# Shaping a minibinder against PTS sugar transporter subunit IIB

The target was PTS sugar transporter subunit IIB.

Target sequence: MIKLVRLDYRLLHGQVVFAWTGYVGAQRIIIVDDEAASDELKKTALSLSKPVGVRLNIFSLETTLAKMPKVETLNENIMMIFGNTKTLRAFCEAYPKIKEINYGAQANREGTKQYASSIFLTESEVEDTHCLFNMGIKLNVQQTPSHKSETLAL

Starting binder sequence: QSYASRFSEEELKELEKLLKALLKVGKAGENRSEEDLQELFEFKDKHPELVKRFIDVLKEMEEEDEGDEGEDEDGQSPTLRRILRFYEEYLARQ

The two are predicted to dock like this:
Amino acid sequence: MIKLVRLDYRLLHGQVVFAWTGYVGAQRIIIVDDEAASDELKKTALSLSKPVGVRLNIFSLETTLAKMPKVETLNENIMMIFGNTKTLRAFCEAYPKIKEINYGAQANREGTKQYASSIFLTESEVEDTHCLFNMGIKLNVQQTPSHKSETLAL
Amino acid sequence: QSYASRFSEEELKELEKLLKALLKVGKAGENRSEEDLQELFEFKDKHPELVKRFIDVLKEMEEEDEGDEGEDEDGQSPTLRRILRFYEEYLARQ
């Protein structure tokens, strides 16, 4: 069962990922990121960074969508992590079963504005976020399970 | 705890160098150069305990993923398996 869908540009960020993994009792993490999926060095670094005893998959968007029928058969608590809003939107459009997304972190970059304490979005990322809202998906900003949930200032 | 937390920041910098060298040899396969192999032997000679600890971690990761047929394009990258086999065939015998 998919217990958490999280947006975090860092993918696997230390104590934050451990807190969420423990909170949801995740037995598997699926990272959905085209760049990471095609980079053997990055995949190995992510594998070393994962919580010990938790299975890790690092897939492109295309592979993830093809694997979802199999993923649904797993009797596991599953956490999914997306690194960017474009991939997240495309996934939710093709797999319309996601009802809630945790916006964990998006970095301050050129052309971004701040929409929550840990969330900086470009205009195109804001558009992706509106599309997620329009699909009826609940979006919350929460860095760790113990942090107060925020709303996006859109 | 992650596997990476078993290493210092300085050790992780050295492991990144080792990993890049192993990936280069792995891609070349039998066409690997003597210079690339020498680089790996020199790294092992300079950092023998770090190399052993890294290999032990890779073995533990491989064991952790045994039996995960469904979601595992083998639970570990084919890269990790290739690295372990290269180590056992060439580097461990030095």
């Amino acid at each position: 069962m998919i217990k958490l869908v999280r947006l975090d540009y860092r993918l696997l960020h230390g104590q934050v990922v451990f807190a969420w993994t423990g909170y949801v009792g995740a037995q598997r993490i699926i990272i959905v990121d085209d760049e990471a999926a095609s980079d053997e060095l990055k995949k190995t670094a992510l594998s070393l960074s994962k919580p010990v005893g938790v299975r890790l998959n690092i897939f492109s968007l295309e592979t993830t969508l093809a694997k979802m029928p199999k993923v649904e058969t797993l009797n596991e608590n599953i956490m999914m992590i997306f690194g960017n809003t474009k991939t997240l939107r495309a996934f939710c459009e093709a797999y319309p079963k996601i009802k809630e997304i945790n916006y964990g972190a998006q970095a301050n970059r050129e052309g971004t504005k701040q929409y929550a304490s840990s969330i900086f979005l470009t205009e195109s990322e804001v558009e992706d976020t509106h599309c997620l809202f329009n699909m009826g998906i609940k979006l919350n900003v929460q860095q760790t399970p113990s942090h107060k949930s925020e709303t996006l200032a859109l | 705890q992650s596997y990476a937390s078993r290493f210092s920041e300085e050790e992780l910098k050295e492991l990144e160098k080792l990993l890049k060298a192993l990936l280069k040899v792995g891609k070349a396969g039998e066409n690997r150069s003597e210079e690339d192999l020498q680089e790996l032997f020199e790294f092992k000679d300079k950092h023998p305990e770090l190399v052993k600890r890294f290999i032990d971690v890779l073995k533990e990761m491989e064991e952790e993923d045994e039996g995960d047929e469904g979601e595992d394009e083998d639970g570990q990258s084919p890269t990790l398996r290739r690295i372990l086999r290269f180590y056992e065939e060439y580097l461990a015998r030095q």

Every structure and binding outcome here came from computation, not from experiment.

## The helices, the N-terminus and the acidic loop

The first design paired the binder mutations E16R and V57F, and it underperformed badly in silico. In the starting binder, E16 on helix 1 had grazed target L41, and V57 on helix 3 had grazed target L48. The variant could not be placed reliably on the target. Larger side chains may have crowded those leucines, but neither mutation was tested alone. The starting binder remained the current lead.

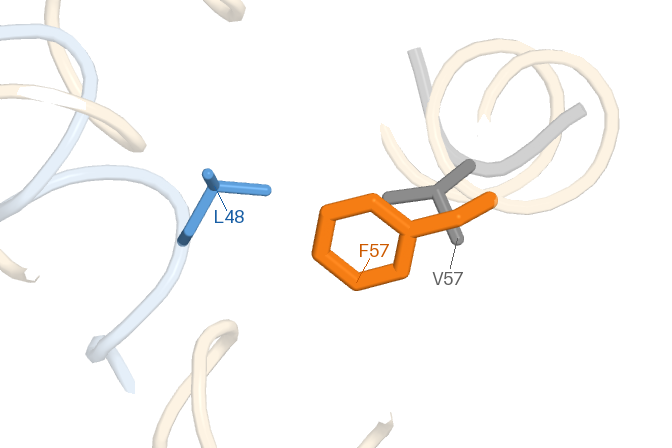
V57F is overlaid on the earlier pose beside target L48, with the old side chain gray, the new one orange and the target blue. The close-ups each come from a single predicted structure, whose polar contacts are dashed; the text goes by what most predictions agree on, which may be fewer bonds.

With Y3D and G70E, predicted binding was sharply reduced. Binder Y3 had rested against target L48 and V52 and shared a backbone hydrogen bond with L48, while binder G70 had only brushed target K70. No dependable binding mode emerged. Trading an aromatic ring for a charge beside nonpolar residues was a plausible cause, though G70E may have contributed.

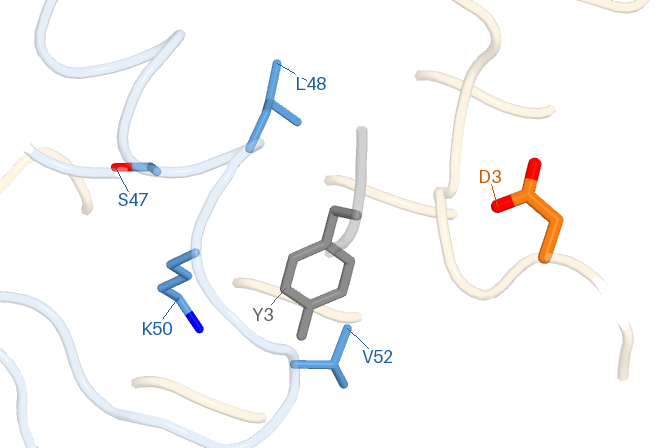
Y3D is superimposed on the earlier pose near target S47, L48, K50 and V52.

E66D, on its own, was strongly disfavored by the calculation. Binder E66, in the acidic loop after helix 3, had made only glancing contact with target R55. Aspartate kept the charge and was just one methylene shorter, yet the model found no convincing placement. The contacts did not explain so large an effect.

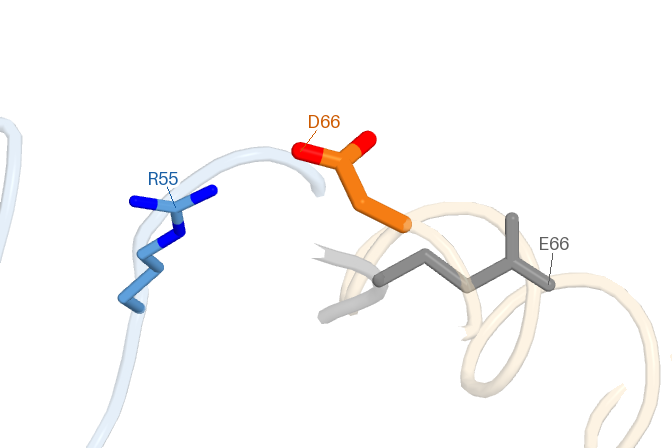
E66D is laid onto the earlier pose next to target R55.

A design carrying F54W and E71K ranked worse. On binder helix 3, F54 had sat against target L48, which the bulkier tryptophan hardly reached. In the loop, binder E71 had lacked a steady partner; the lysine skimmed target R28, and binder D72 settled against target F59. Looser packing on L48 may have outweighed those additions, although the charge reversal could also have mattered.

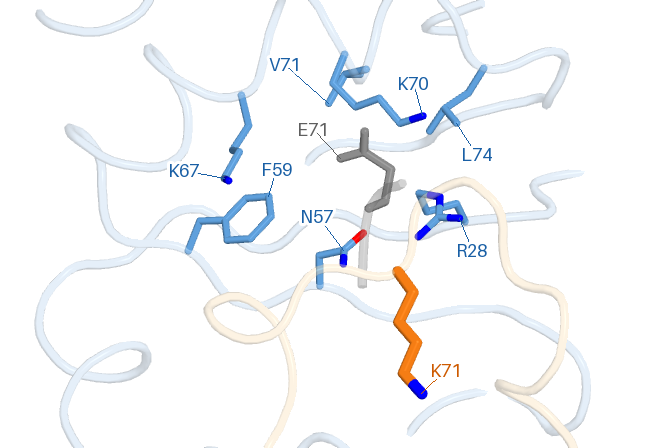
E71K is shown with target residues including R28, N57, F59 and K67.

Next came S2G, which greatly reduced predicted binding. Binder S2 had nestled against target F18 and S49, and without its side chain the binder's placement became uncertain. Glycine offers less packing surface and more backbone freedom, and either could have unsettled the N-terminus.

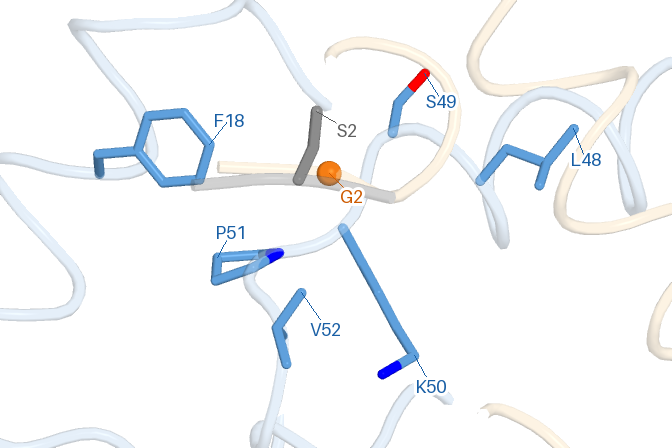
S2G is overlaid on the earlier pose among target F18, S49 and their neighbors.

G70L and E71A together outperformed the starting binder in silico. Where glycine had scarcely met the target, binder L70 lay against target R28, N57, F59, K70, V71 and L74, with a backbone hydrogen bond to K67. Binder A71 only brushed target K67. Nearby, the backbone of binder E66 gained a hydrogen bond to target R55, and binder E69 met target K70. Binder D68 lost its salt bridge to target R55 but gained a hydrogen bond to N57.

The leucine probably filled a patch formed by nonpolar residues and the carbon stems of arginine and lysine, though its share could not be separated from that of E71A. This design became the current lead, and both mutations were carried forward.

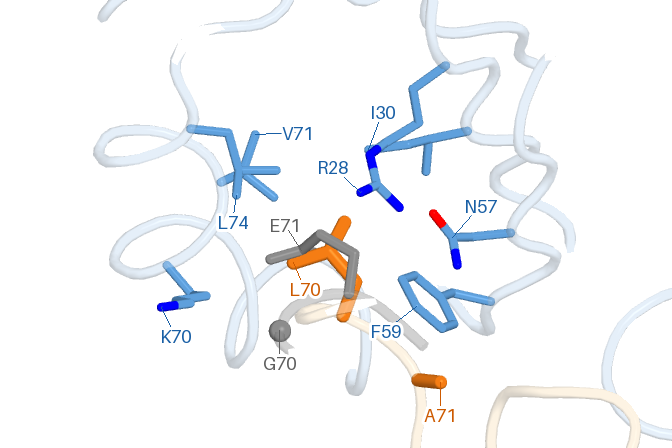
G70L and E71A appear with target R28, I30, N57, F59, K70, V71 and L74.

## Around target R28, F18 and L41

D68S ranked worse than the new lead. Binder D68 had formed a salt bridge with target R28, leaned on R55 and hydrogen-bonded to N57. Serine kept only a faint contact with R28, and the backbone bond from binder E66 to target R55 disappeared. A small neutral group appeared to be a poor substitute for a carboxylate beside these arginines.

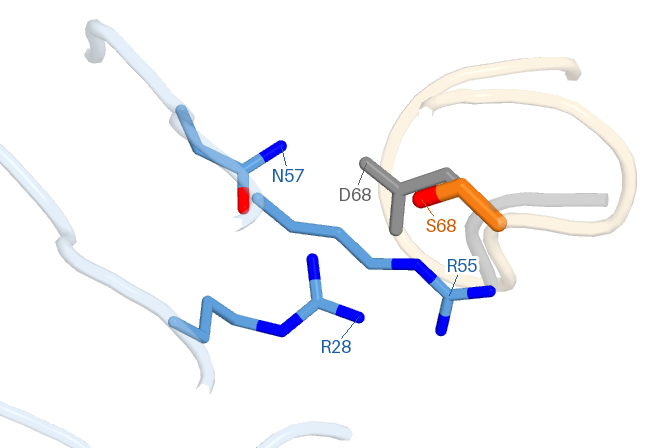
D68S is drawn beside target R28, R55 and N57.

The calculation disfavored S2W combined with L23M. Binder W2 retained target F18 and S49 and reached G14 and Q15 as well, while binder Y3 picked up target K50. On helix 1, however, binder L23 had touched target E40 and L41, and methionine held only E40. Either the lost leucine contact or the bulk at position 2 could have been responsible.

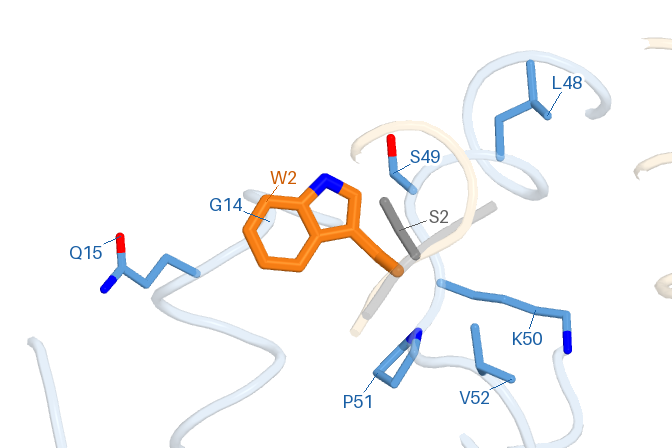
S2W is shown with target residues including G14, Q15 and S49.

E69D left predicted binding essentially unchanged. Binder E69 had lain against target K70 and L74 and formed a salt bridge with K70, whereas the shorter aspartate kept only the packing on K70. That salt bridge apparently contributed little, and the current lead kept its glutamate.

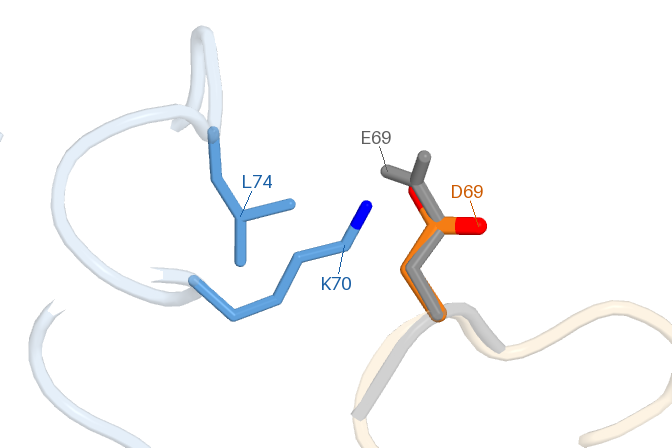
E69D appears next to target K70 and L74.

The D68W design underperformed in silico. The binder's new indole rested on target R28 and R55, but the salt bridge to R28 and the hydrogen bond to N57 were gone, as was the backbone bond from binder E66 to R55. Binder R82 gained a salt bridge with target E40 elsewhere. Aromatic rings often stack well on arginine, but here packing did not seem to replace charge pairing.

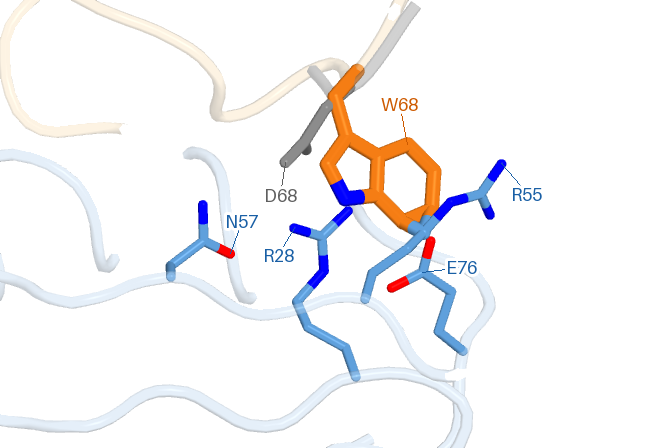
D68W is drawn among target R28, R55, N57 and E76.

Predicted binding was reduced by E16L with A71D. Binder L16 made fuller contact with target L41 than glutamate had, while binder position 71 exchanged a light touch on target K67 for one on N57. Adding a carboxylate to an already acidic loop may have been costly, as may removing one from helix 1. The contacts gave no clear answer.

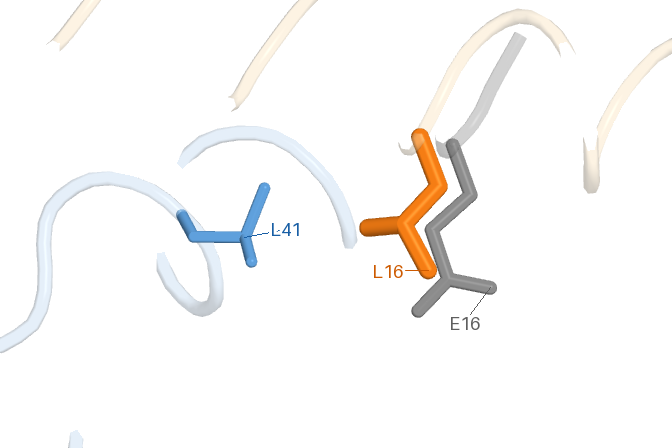
E16L is shown beside target L41.

D68Y ranked far worse than the current lead. The tyrosine lay against target R55 and hydrogen-bonded to it, but gave up the aspartate's links to R28 and N57. Binder E66 again lost its backbone bond, and binder L70 slipped off target V71. As with serine and tryptophan, the missing charge was a likely cause, and the disturbance at L70 may have deepened the loss.

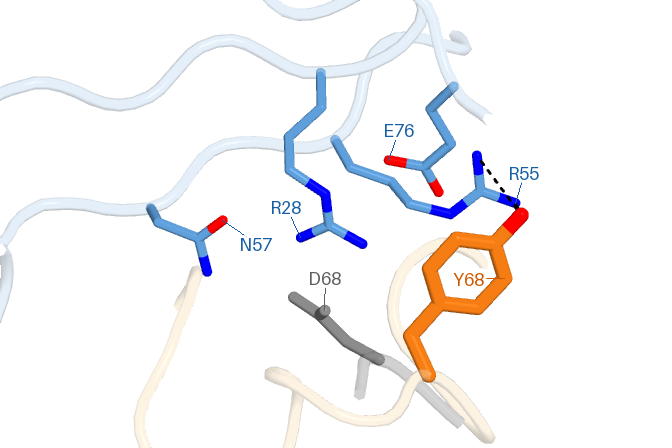
D68Y appears with target R28, R55, N57 and E76.

At the binder's N-terminus, Q1Y with S2N was computed to be unfavorable. Y1 preserved the backbone hydrogen bond to target V52 and added packing there. N2 stayed against target S49 but no longer reached F18. That loss offered a possible explanation, although this design did not isolate it.

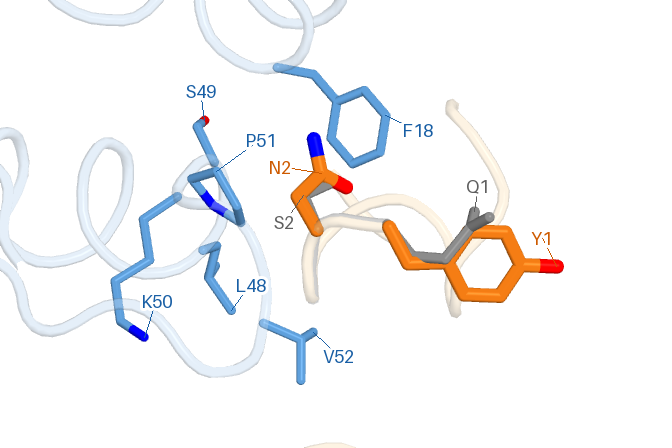
Q1Y and S2N are drawn with target residues including F18, S49 and V52.

S2V paired with E16A also underperformed in silico. Binder V2 contacted target S49 and K50 in place of F18 and S49, and binder A16 lost the slight contact with target L41. Binder Y3 and M61 gained contacts with target K50, including a backbone hydrogen bond from Y3. Every design replacing S2 had fared worse, suggesting that a small polar side chain fit best, though only glycine had been tried alone.

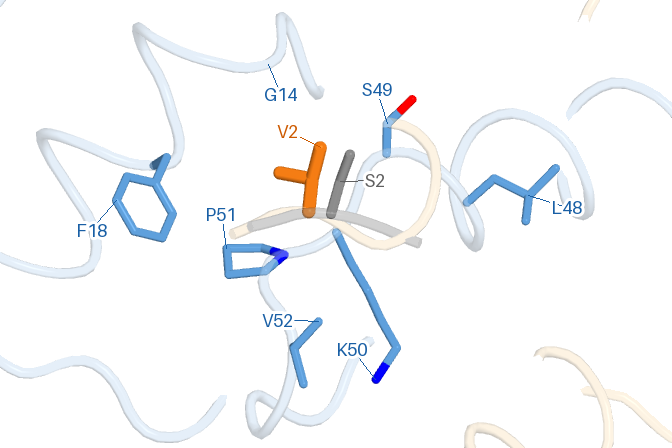
S2V is shown near target F18, S49, K50 and surrounding residues.

## Helix 3 against target L48 and K50

With E64L, predicted binding stayed about the same. Binder E64 had formed a salt bridge with target K50 and a hydrogen bond to the backbone of G53. Leucine surrendered both, but lay along target G53, V54 and R55 and kept the backbone bond to R55, while binder Y3 and M61 closed in on target K50. Packing seemed to compensate for the polar contacts. The mutation was not carried forward.

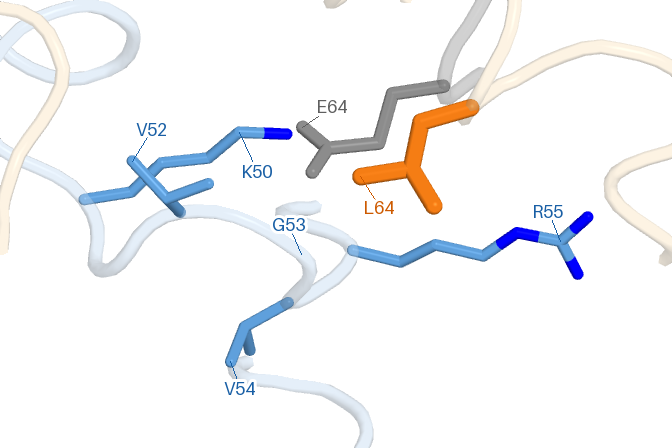
E64L appears alongside target K50, V52, G53, V54 and R55.

V57K was computed to be highly unfavorable. The binder's lysine pressed on target L48 more than valine had, but brought a positive charge close to target K50, and the binder shifted. Binder Q1 and Y3 lost their backbone bonds to target V52 and L48, and binder S2 left target S49. Instead, binder A4 bonded to the backbone of target V52, and binder L12 met target L48 and S49. Repulsion may have driven the shift, and size may also have mattered, given the earlier design containing V57F.

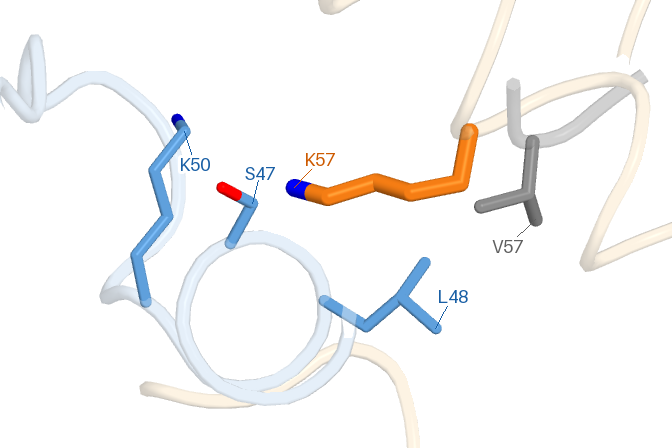
V57K is drawn with target S47, L48 and K50.

## Helix 4 and the preceding loop

P78E improved predicted binding. Neither proline nor glutamate at this position on binder helix 4 had a lasting contact with the target, so the effect looked indirect. Binder Q76 came against target K43 and binder R82 formed a salt bridge with target E40, while binder L70 lost target F59. Removing proline's backbone constraint may have let the helix sit better against the target. This design became the current lead.

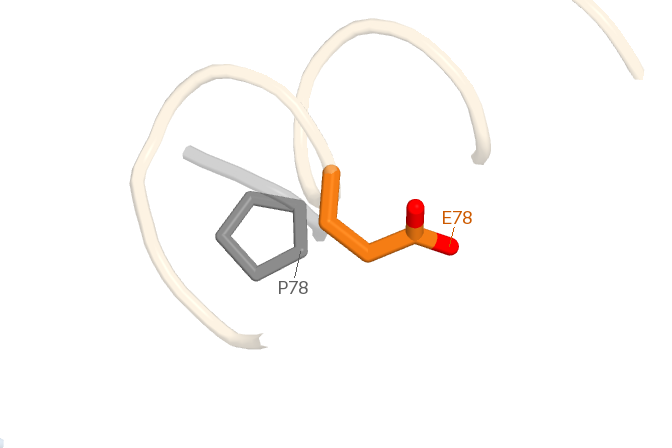
P78E is shown with no target residue near enough to be drawn.

L70F made no appreciable difference to predicted binding. Like leucine, the binder's phenylalanine covered target R28, N57, K70, V71 and L74, though its backbone hydrogen bond moved from K67 to N57. Binder E73 gained packing on target F59 and K67 and a salt bridge to K67. In exchange, binder E66 and D68 lost their hydrogen bonds to target R55 and N57, and binder E69 left target L74. Gains and losses appeared to cancel, and leucine stayed.

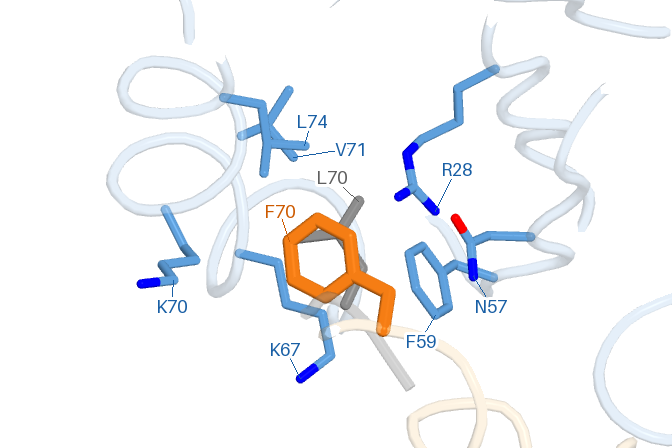
L70F appears among target R28, N57, F59, K67, K70, V71 and L74.

## The whole interface

The best design overall carried G70L, E71A and P78E. It ranked far better than the starting binder, and its interface was predicted with confidence.

Final binder sequence: QSYASRFSEEELKELEKLLKALLKVGKAGENRSEEDLQELFEFKDKHPELVKRFIDVLKEMEEEDEGDELADEDGQSETLRRILRFYEEYLARQ

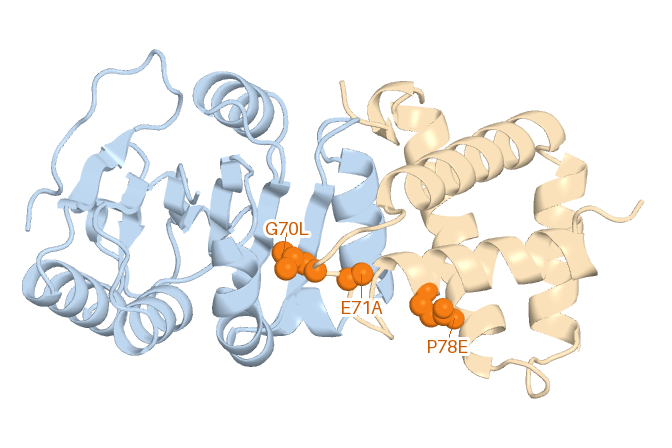
The final complex is shown with the target pale blue, the binder pale orange and the side chains that differ from the start as orange spheres.

The predictions favored a binder whose N-terminal backbone hydrogen-bonded to target L48 and V52, with a small serine at position 2 against target F18 and S49 and, less certainly, an aromatic residue at position 3. Nonpolar binder residues covered the target's leucines, with L19 and L23 on L41, and F54 and M61 on L48.

In the binder's loop, the calculation favored aspartate at 68 facing target R28, and a large hydrophobic residue at 70, leucine or phenylalanine, against target V71 and L74, accompanied by alanine at 71. On helix 4 it preferred glutamate to proline at 78, with binder Q76 meeting target K43 and T44, and binder T79 and R82 engaging target E40. Binder positions 64 and 69 were more forgiving, accepting leucine and aspartate respectively.

The clearest things to avoid in the binder, by these predictions, were glycine at 2, lysine at 57 near target K50, shortening E66 to aspartate, and replacing the charge at 68 with a neutral side chain, whether small or aromatic.